Client: What is the target, and where does the binder sit?

Consultant: It is a Fic family protein from Holdemanella, possibly just one domain of it. The site is mostly helical, with aromatic and aliphatic side chains among polar and charged ones.

Client: Here is the target sequence: MTKIKNELISHTDLYVWTQINFAYHSNKIEGSHLSKNQTKQIFETNDLTMDLDDALEARNHFRLFDYMLKTVDEPLSKEMMIQMNMILKRGTSYEDNPAYNVGGFKVRENGIGMINSFKTTKPADVETELDALLEKFQNKGVLSFEDIVEFHVCFERIHPFGDGNVPLRYQQQIAA

And here is the starting minibinder, 74 residues long: DDDDEDSENTKFVIELIERYKKFLKGVNPAAAKRAESLLKKSKKSKKSKKLLKRMSRMSPILFIYAVLVALLVN

Predicted structure:
Amino acid sequence: MTKIKNELISHTDLYVWTQINFAYHSNKIEGSHLSKNQTKQIFETNDLTMDLDDALEARNHFRLFDYMLKTVDEPLSKEMMIQMNMILKRGTSYEDNPAYNVGGFKVRENGIGMINSFKTTKPADVETELDALLEKFQNKGVLSFEDIVEFHVCFERIHPFGDGNVPLRYQQQIAA
Amino acid sequence: DDDDEDSENTKFVIELIERYKKFLKGVNPAAAKRAESLLKKSKKSKKSKKLLKRMSRMSPILFIYAVLVALLVN
Repeated sequence: MTKIKNELISHTDLYVWTQINFAYHSNKIEGSHLSKNQTKQIFETNDLTMDLDDALEARNHFRLFDYMLKTVDEPLSKEMMIQMNMILKRGTSYEDNPAYNVGGFKVRENGIGMINSFKTTKPADVETELDALLEKFQNKGVLSFEDIVEFHVCFERIHPFGDGNVPLRYQQQIAA
Repeated sequence: DDDDEDSENTKFVIELIERYKKFLKGVNPAAAKRAESLLKKSKKSKKSKKLLKRMSRMSPILFIYAVLVALLVN
């Protein structure tokens, strides 16, 4: 595990390709307007003359990927999930808006799909349901590819964060 | 259109698996064989194609983590 992580970092071409493409495709699902070339430009030059939130989220995604590599050997936890969300939203306009509660789980009900057409876990139940999900995942030992997808389907139904554009962002994620 | 975006995201997931398979052959051959098996299934099975499509639409934070776990840990 640690050996694979260190080998990836030393394979600069794959590491760079991964950083740019993960940021581009992940942010596009969340509604970013940046092209792949613009995302690459931000990685290479730190050019933030584009839409500021989009550019910041691309740069934050690079930092998020490095955090995930650094912590890949640790069991996934609620605290890590919150940290990942905080890293992604740092400096953006979402961080300054209390409605999104960056730094914690959602404080308002949200929905899945266009115009909140599917119900998700209520704010009061989020931590309990995440604990149950994490325990189930931790008890399985070696995970199949199907186990990983099942975890994410369940996570999306809990829908624990109040990130901006929540219905549009979650709709893109869940409509998969 | 969702179909165009879905195709692009599915293509990205396939390319990701292919690039990491090549990398893993030198570092973790067992993981490289798992990646190869997944690619072969995706060409032949509607279930595997649907799985890759679902992966491409998952939460960005957890999508990246899931791919790292699937390719780097297992």

Consultant: Every structure and every change in binding we discuss is computed, with no measurement to confirm it. Each step is compared with the parent, meaning the best design up to that point.

Client: Start with N to H at position 9, in the binder's first helix, where asparagine grazes target H25 and I29. True or false: this changes binding very little.

Consultant: True, as predicted. Histidine rests more fully against both residues, but the added contact apparently earns little. The parent stays.

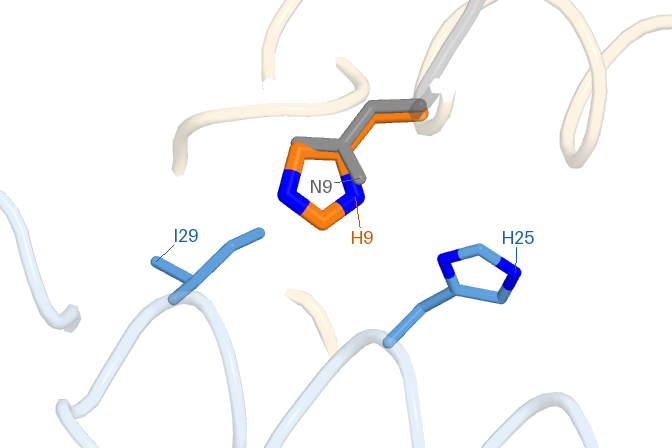
N to H at position 9 beside target H25 and I29, with the old side chain gray, the new one orange and target residues blue. The close-ups each come from a single predicted structure, whose polar contacts are dashed; only those that persist from model to model count as bonds in the text.

Client: Next is Y to R at position 20, also in helix 1. The tyrosine lies against target L8, L14 and T18 and hydrogen bonds to T18. I need a binder at least as good as the parent. Does this clear that bar?

Consultant: No, it is predicted to fall far short. The variant has no reliable pose, so its contacts are unknown. Presumably a charged, flexible arginine is a poor substitute for a ring lying against leucines.

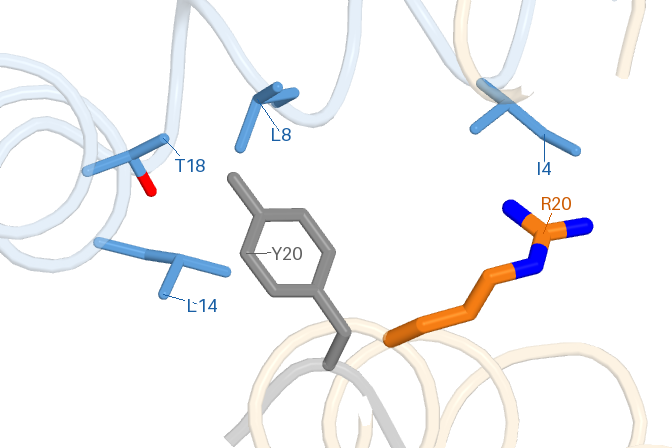
Y to R at position 20, laid onto the parent's pose, with target I4, L8, L14 and T18.

Client: Take S to V at position 42, S to A at position 48 and L to Q at position 51. The serines, in helices 2 and 3, make no steady contact; the leucine, in helix 3, meets target F145, E146 and V149. Is this a stronger binder?

Consultant: Yes, far stronger by prediction, and it becomes the parent. The pose shifts, valine and alanine both settle against target F145, and glutamine reaches target V153. Nonpolar groups probably suit that phenyl ring better than serine hydroxyls do, though no single replacement can take the credit.

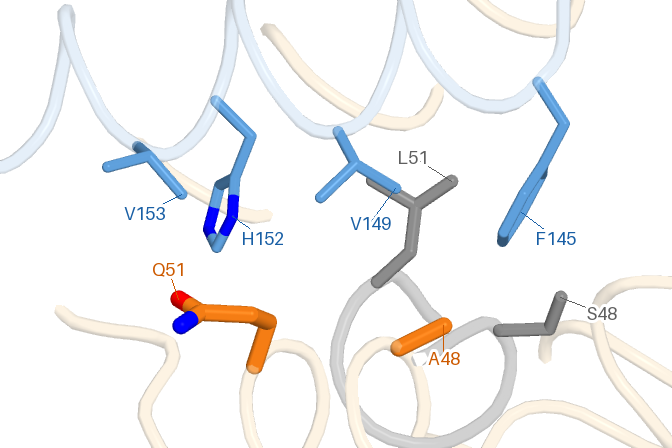
L to Q at position 51 and S to A at position 48, with the old binder laid onto the new pose, near target F145, V149, H152 and V153.

Client: Now E to Y at position 15, V to N at position 27 and Y to W at position 65. In helix 1, the glutamate touches target W17, and the valine target I4 and E7. The tyrosine, in helix 4, sits among target M68, V72, L76 and M84 and hydrogen bonds to the T71 backbone. Is this variant worse?

Consultant: Yes, predicted binding is far worse, with no dependable pose. Tryptophan may not fit the tyrosine's pocket, and asparagine may suit target I4 poorly, but the effects cannot be separated.

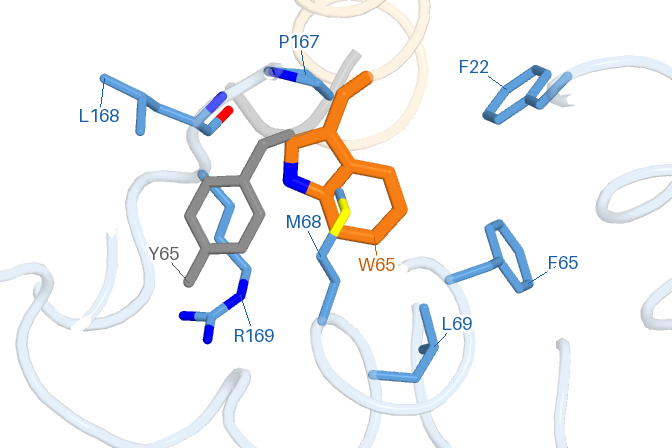
Y to W at position 65, with target residues including F22, F65, M68 and L69.

Client: Consider Y to F at position 20, Q to L at position 51 and Y to F at position 65. The tyrosines hydrogen bond to target T18 and T71, and the glutamine touches target V153. Keep, cut or indifferent?

Consultant: Cut; computed binding worsens sharply. Both rings keep their packing but lose their hydrogen bonds, and leucine turns to target V149. The hydroxyls may matter, although restoring the starting leucine could also contribute.

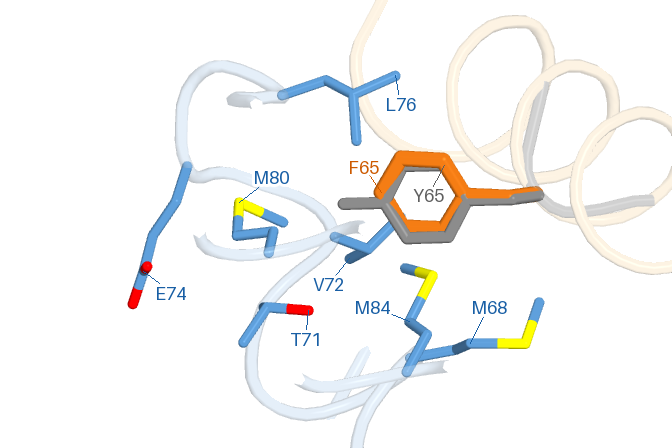
Y to F at position 65 among target M68, T71, V72, L76 and M84.

Client: Binder L72, in helix 4, rests on target I4. We are deciding what to keep, so should L to R at position 72 bind worse than the parent?

Consultant: Yes, it is expected to be worse. Arginine hydrogen bonds to the target V72 backbone and touches D73. The pose shifts, and contacts with target I4, V153 and E156 are lost. Accommodating the long, charged chain seems to cost more than its new bond returns.

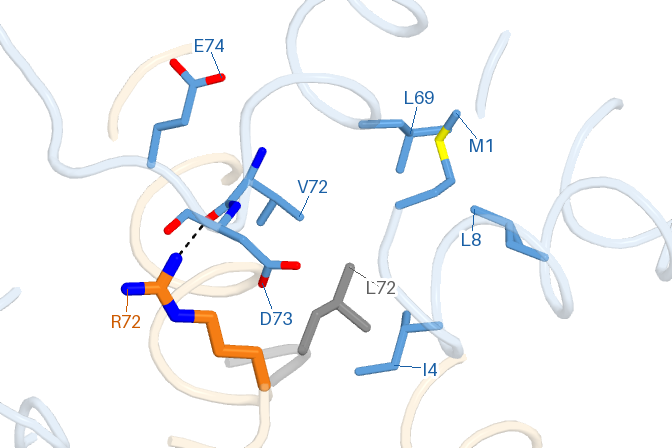
L to R at position 72 near target I4, V72 and D73.

Client: Binder V73, in the tail after helix 4, contacts target V72 and D73. True or false: V to G at position 73 changes binding very little.

Consultant: False; modelled binding deteriorates. Glycine only brushes target M1. Removing the side chain probably sacrifices useful packing and loosens the tail.

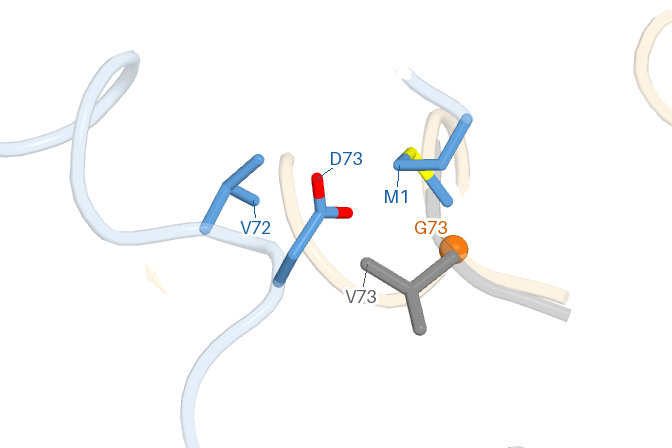
V to G at position 73 with target M1, V72 and D73.

Client: Binder A48 sits against target F145. Is A to I at position 48 at least as good as the parent?

Consultant: No, it falls short in the predictions. Isoleucine keeps target F145 and adds V149, so the contacts do not explain the loss. Its branch next to the backbone may sit awkwardly in this helix.

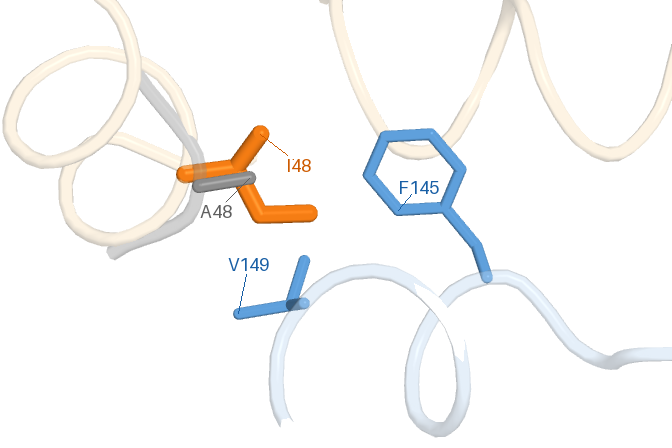
A to I at position 48 beside target F145 and V149.

Client: Binder P60, in helix 4, touches target I29. Does P to F at position 60 give a stronger binder?

Consultant: Yes, it is predicted to be stronger, and it is the new parent. The ring lies against target F22, H25, S26 and I29, likely covering a partly aromatic surface beyond proline's reach. Elsewhere, binder K47 gains a salt bridge to target E150, and binder R57 a hydrogen bond to target N27.

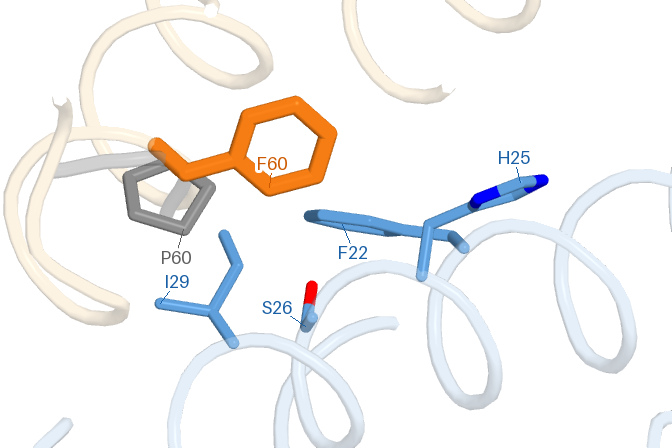
P to F at position 60 with target F22, H25, S26 and I29.

Client: Try L to A at position 16, F to R at position 63 and L to R at position 72. The leucines touch target W17 and I4 respectively. The phenylalanine, in helix 4, meets target I148 and H152, and its backbone hydrogen bonds to H152. Is this worse than the parent?

Consultant: Yes, far worse as computed. Alanine still touches target W17, binder R63 has no steady partner, and binder R72 moves to target M1 and the V72 backbone. The pose shifts and several contacts with target F145 disappear. Arginine at 72 is unfavorable alone, so it plausibly shares the blame.

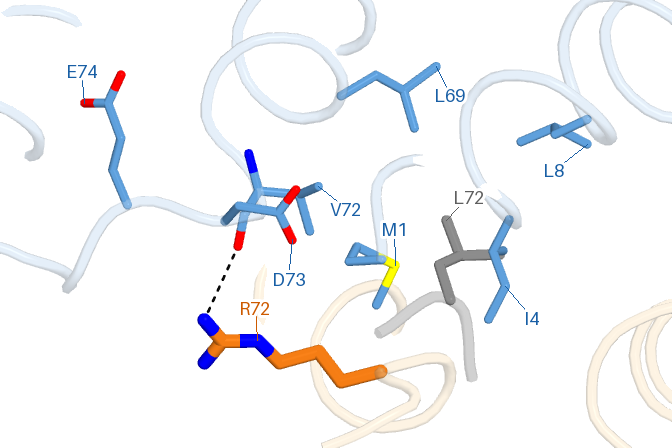
L to R at position 72 near target M1, I4 and V72.

Client: Next come K to A at position 41, R to G at position 54 and S to G at position 59. The lysine, in helix 2, touches target F145 and pairs with E146. The arginine, in helix 3, grazes target R169. The serine, in helix 4, meets target F155 and hydrogen bonds to E156. What is your call?

Consultant: Indifferent; predicted binding is flat, so the parent stays. Alanine retains target F145, while the glycines only skim the surface. The lost salt bridge and hydrogen bond appear dispensable, perhaps because water can satisfy those glutamates.

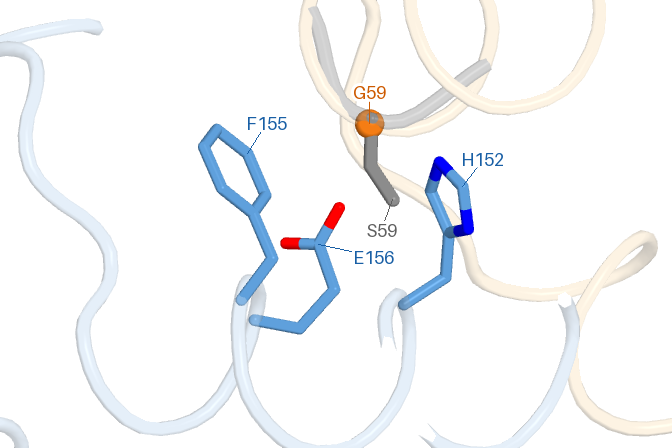
S to G at position 59 beside target H152, F155 and E156.

Client: Binder Q51 touches target V153 and hydrogen bonds to the H152 backbone. Should we expect Q to W at position 51 to bind worse?

Consultant: No, it is expected to bind about the same. Tryptophan gives up the bond and leans on target H152 and V153, possibly an even trade. Glutamine stays.

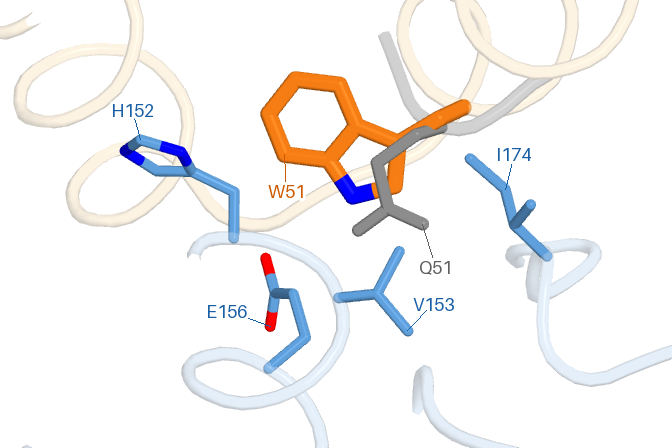
Q to W at position 51 with target H152, V153, E156 and I174.

Client: Take S to G at position 59 alone, removing the serine that meets target F155 and E156. True or false: binding hardly changes.

Consultant: True, by prediction. Glycine makes only glancing contact with target H152, F155 and E156, which supports the idea that the serine's hydrogen bond adds little.

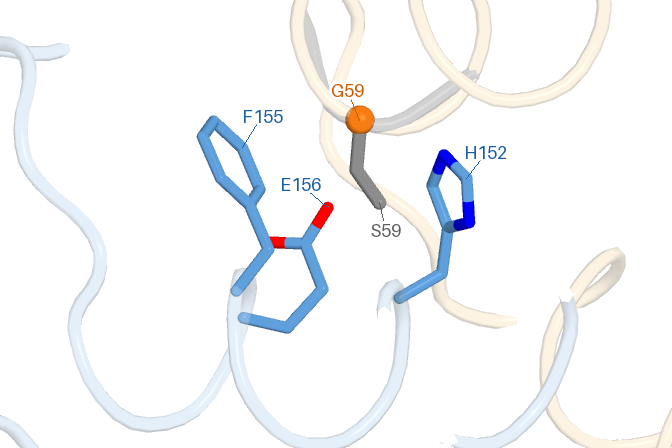
S to G at position 59 near target H152, F155 and E156.

Client: Now V to I at position 42, R to E at position 57 and M to K at position 58. The valine touches target F145. In helix 4, the arginine lies along target S26, I29 and E30, bonding to N27 and pairing with target E57; the methionine meets target M84, N85, F155 and F161. Does this clear the parent's bar?

Consultant: Yes, it matches the parent in the predictions, without displacing it. Isoleucine keeps target F145. Glutamate keeps the packing but loses the polar bonds and nears the like charges of target E30 and D163. Lysine bonds to target N85 and pairs with D163, though close to target K89. Gains and penalties may cancel.

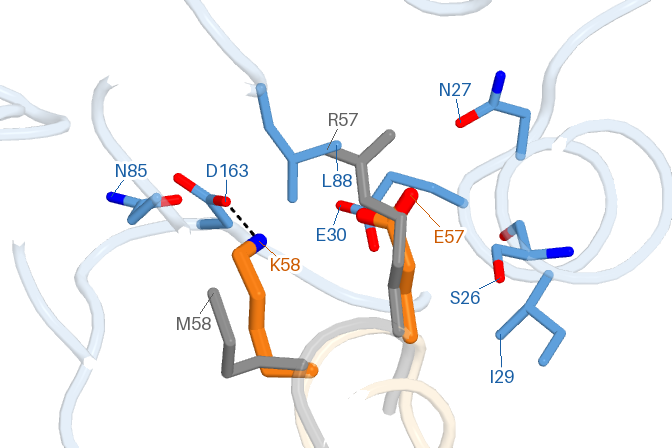
R to E at position 57 and M to K at position 58, with target S26, N27, I29, E30, N85, L88 and D163.

Client: Binder F63 lies against target I148 and H152. Is the variant with F to Q at position 63 stronger?

Consultant: No, it is modelled to bind about as well. Glutamine loses target I148 but keeps the packing and backbone hydrogen bond with H152, so the ring itself seems unnecessary.

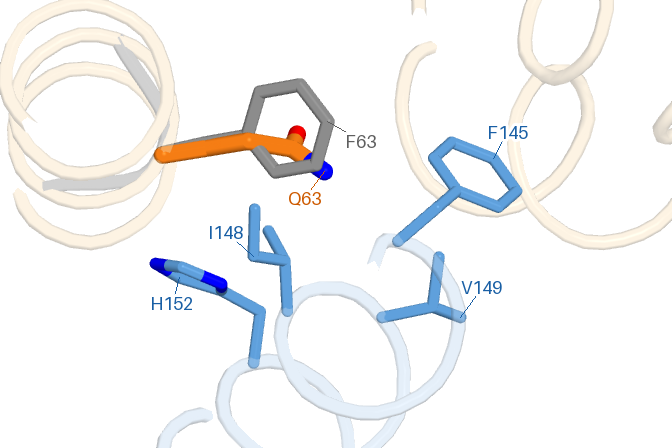
F to Q at position 63 with target F145, I148, V149 and H152.

Client: Within helix 4, combine F to M at position 63, I to Y at position 64 and L to A at position 72. The phenylalanine touches target I148 and H152, the isoleucine target F22, and the leucine target I4. Is that worse?

Consultant: No, the predictions are comparable. Methionine grazes target H152, tyrosine spans target F22, F65 and M68, and alanine meets target M1. The tyrosine may offset lost packing, or position 72 may simply tolerate alanine better than arginine.

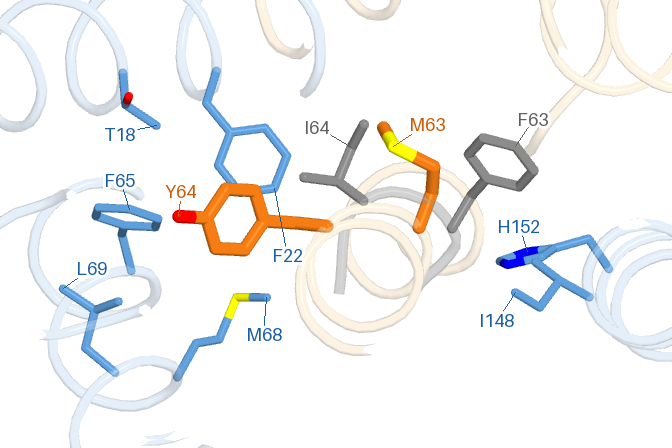
I to Y at position 64 and F to M at position 63, near target F22, F65, M68, I148 and H152.

Client: Give me a call on K to A at position 41, A to L at position 48 and R to K at position 54. The original lysine and alanine touch target F145, the lysine also pairs with target E146, and the arginine brushes target R169.

Consultant: Indifferent; computed binding is level. Binder A41 keeps target F145, leucine covers target F145 and V149, and binder K54 skims target E156. Leucine suits helices better than isoleucine, which may explain the contrast at 48, though the parent and accompanying replacements also differ.

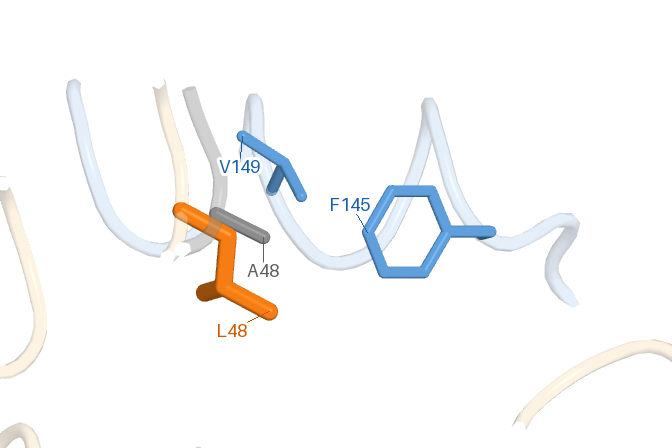
A to L at position 48 beside target F145 and V149.

Client: Binder I61, in helix 4, contacts target F22, L64 and L88. Should I to T at position 61 bind worse than the parent?

Consultant: No, it is predicted to be about the same. Threonine only lightly meets target F22, S26, L64, M68 and M84. The contacts do not clearly explain why the looser packing is tolerated.

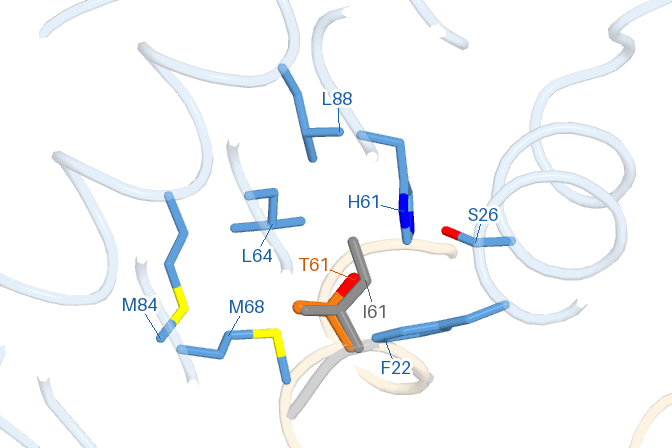
I to T at position 61 among target F22, S26, L64, M68, M84 and L88.

Client: Which design ranks best overall?

Consultant: The one carrying S to V at position 42, S to A at position 48, L to Q at position 51 and P to F at position 60. It is predicted to bind far better than the start, with a confidently modelled interface.

Its sequence is: DDDDEDSENTKFVIELIERYKKFLKGVNPAAAKRAESLLKKVKKSKKAKKQLKRMSRMSFILFIYAVLVALLVN

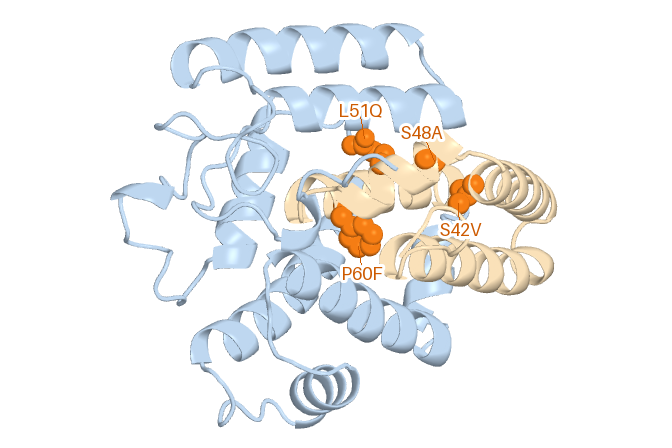
The whole final complex, with the target pale blue, the binder pale orange and side chains that differ from the start as orange spheres.

Client: So what does this target want from a binder?

Consultant: The predictions favor broad nonpolar packing with a few well-placed hydroxyls. On helix 1, they favor tyrosine at 20, lying against target L8 and L14 and bonding to T18. On helix 4, they favor phenylalanine at 60 against target F22 and H25, with valine at 73 in the tail against target V72 and D73. Evidence from combined replacements also points to tyrosine at 65, packed among target methionines and bonded to the T71 backbone, and to nonpolar residues such as valine at 42 and alanine at 48 around target F145.

They disfavor arginine at binder positions 20 and 72, isoleucine at 48 and glycine at 73, while positions 9, 51, 59, 61 and 63 each tolerate some change. An extra contact or hydrogen bond does not by itself raise predicted affinity; the side chain apparently must also suit its helix and the binder's pose.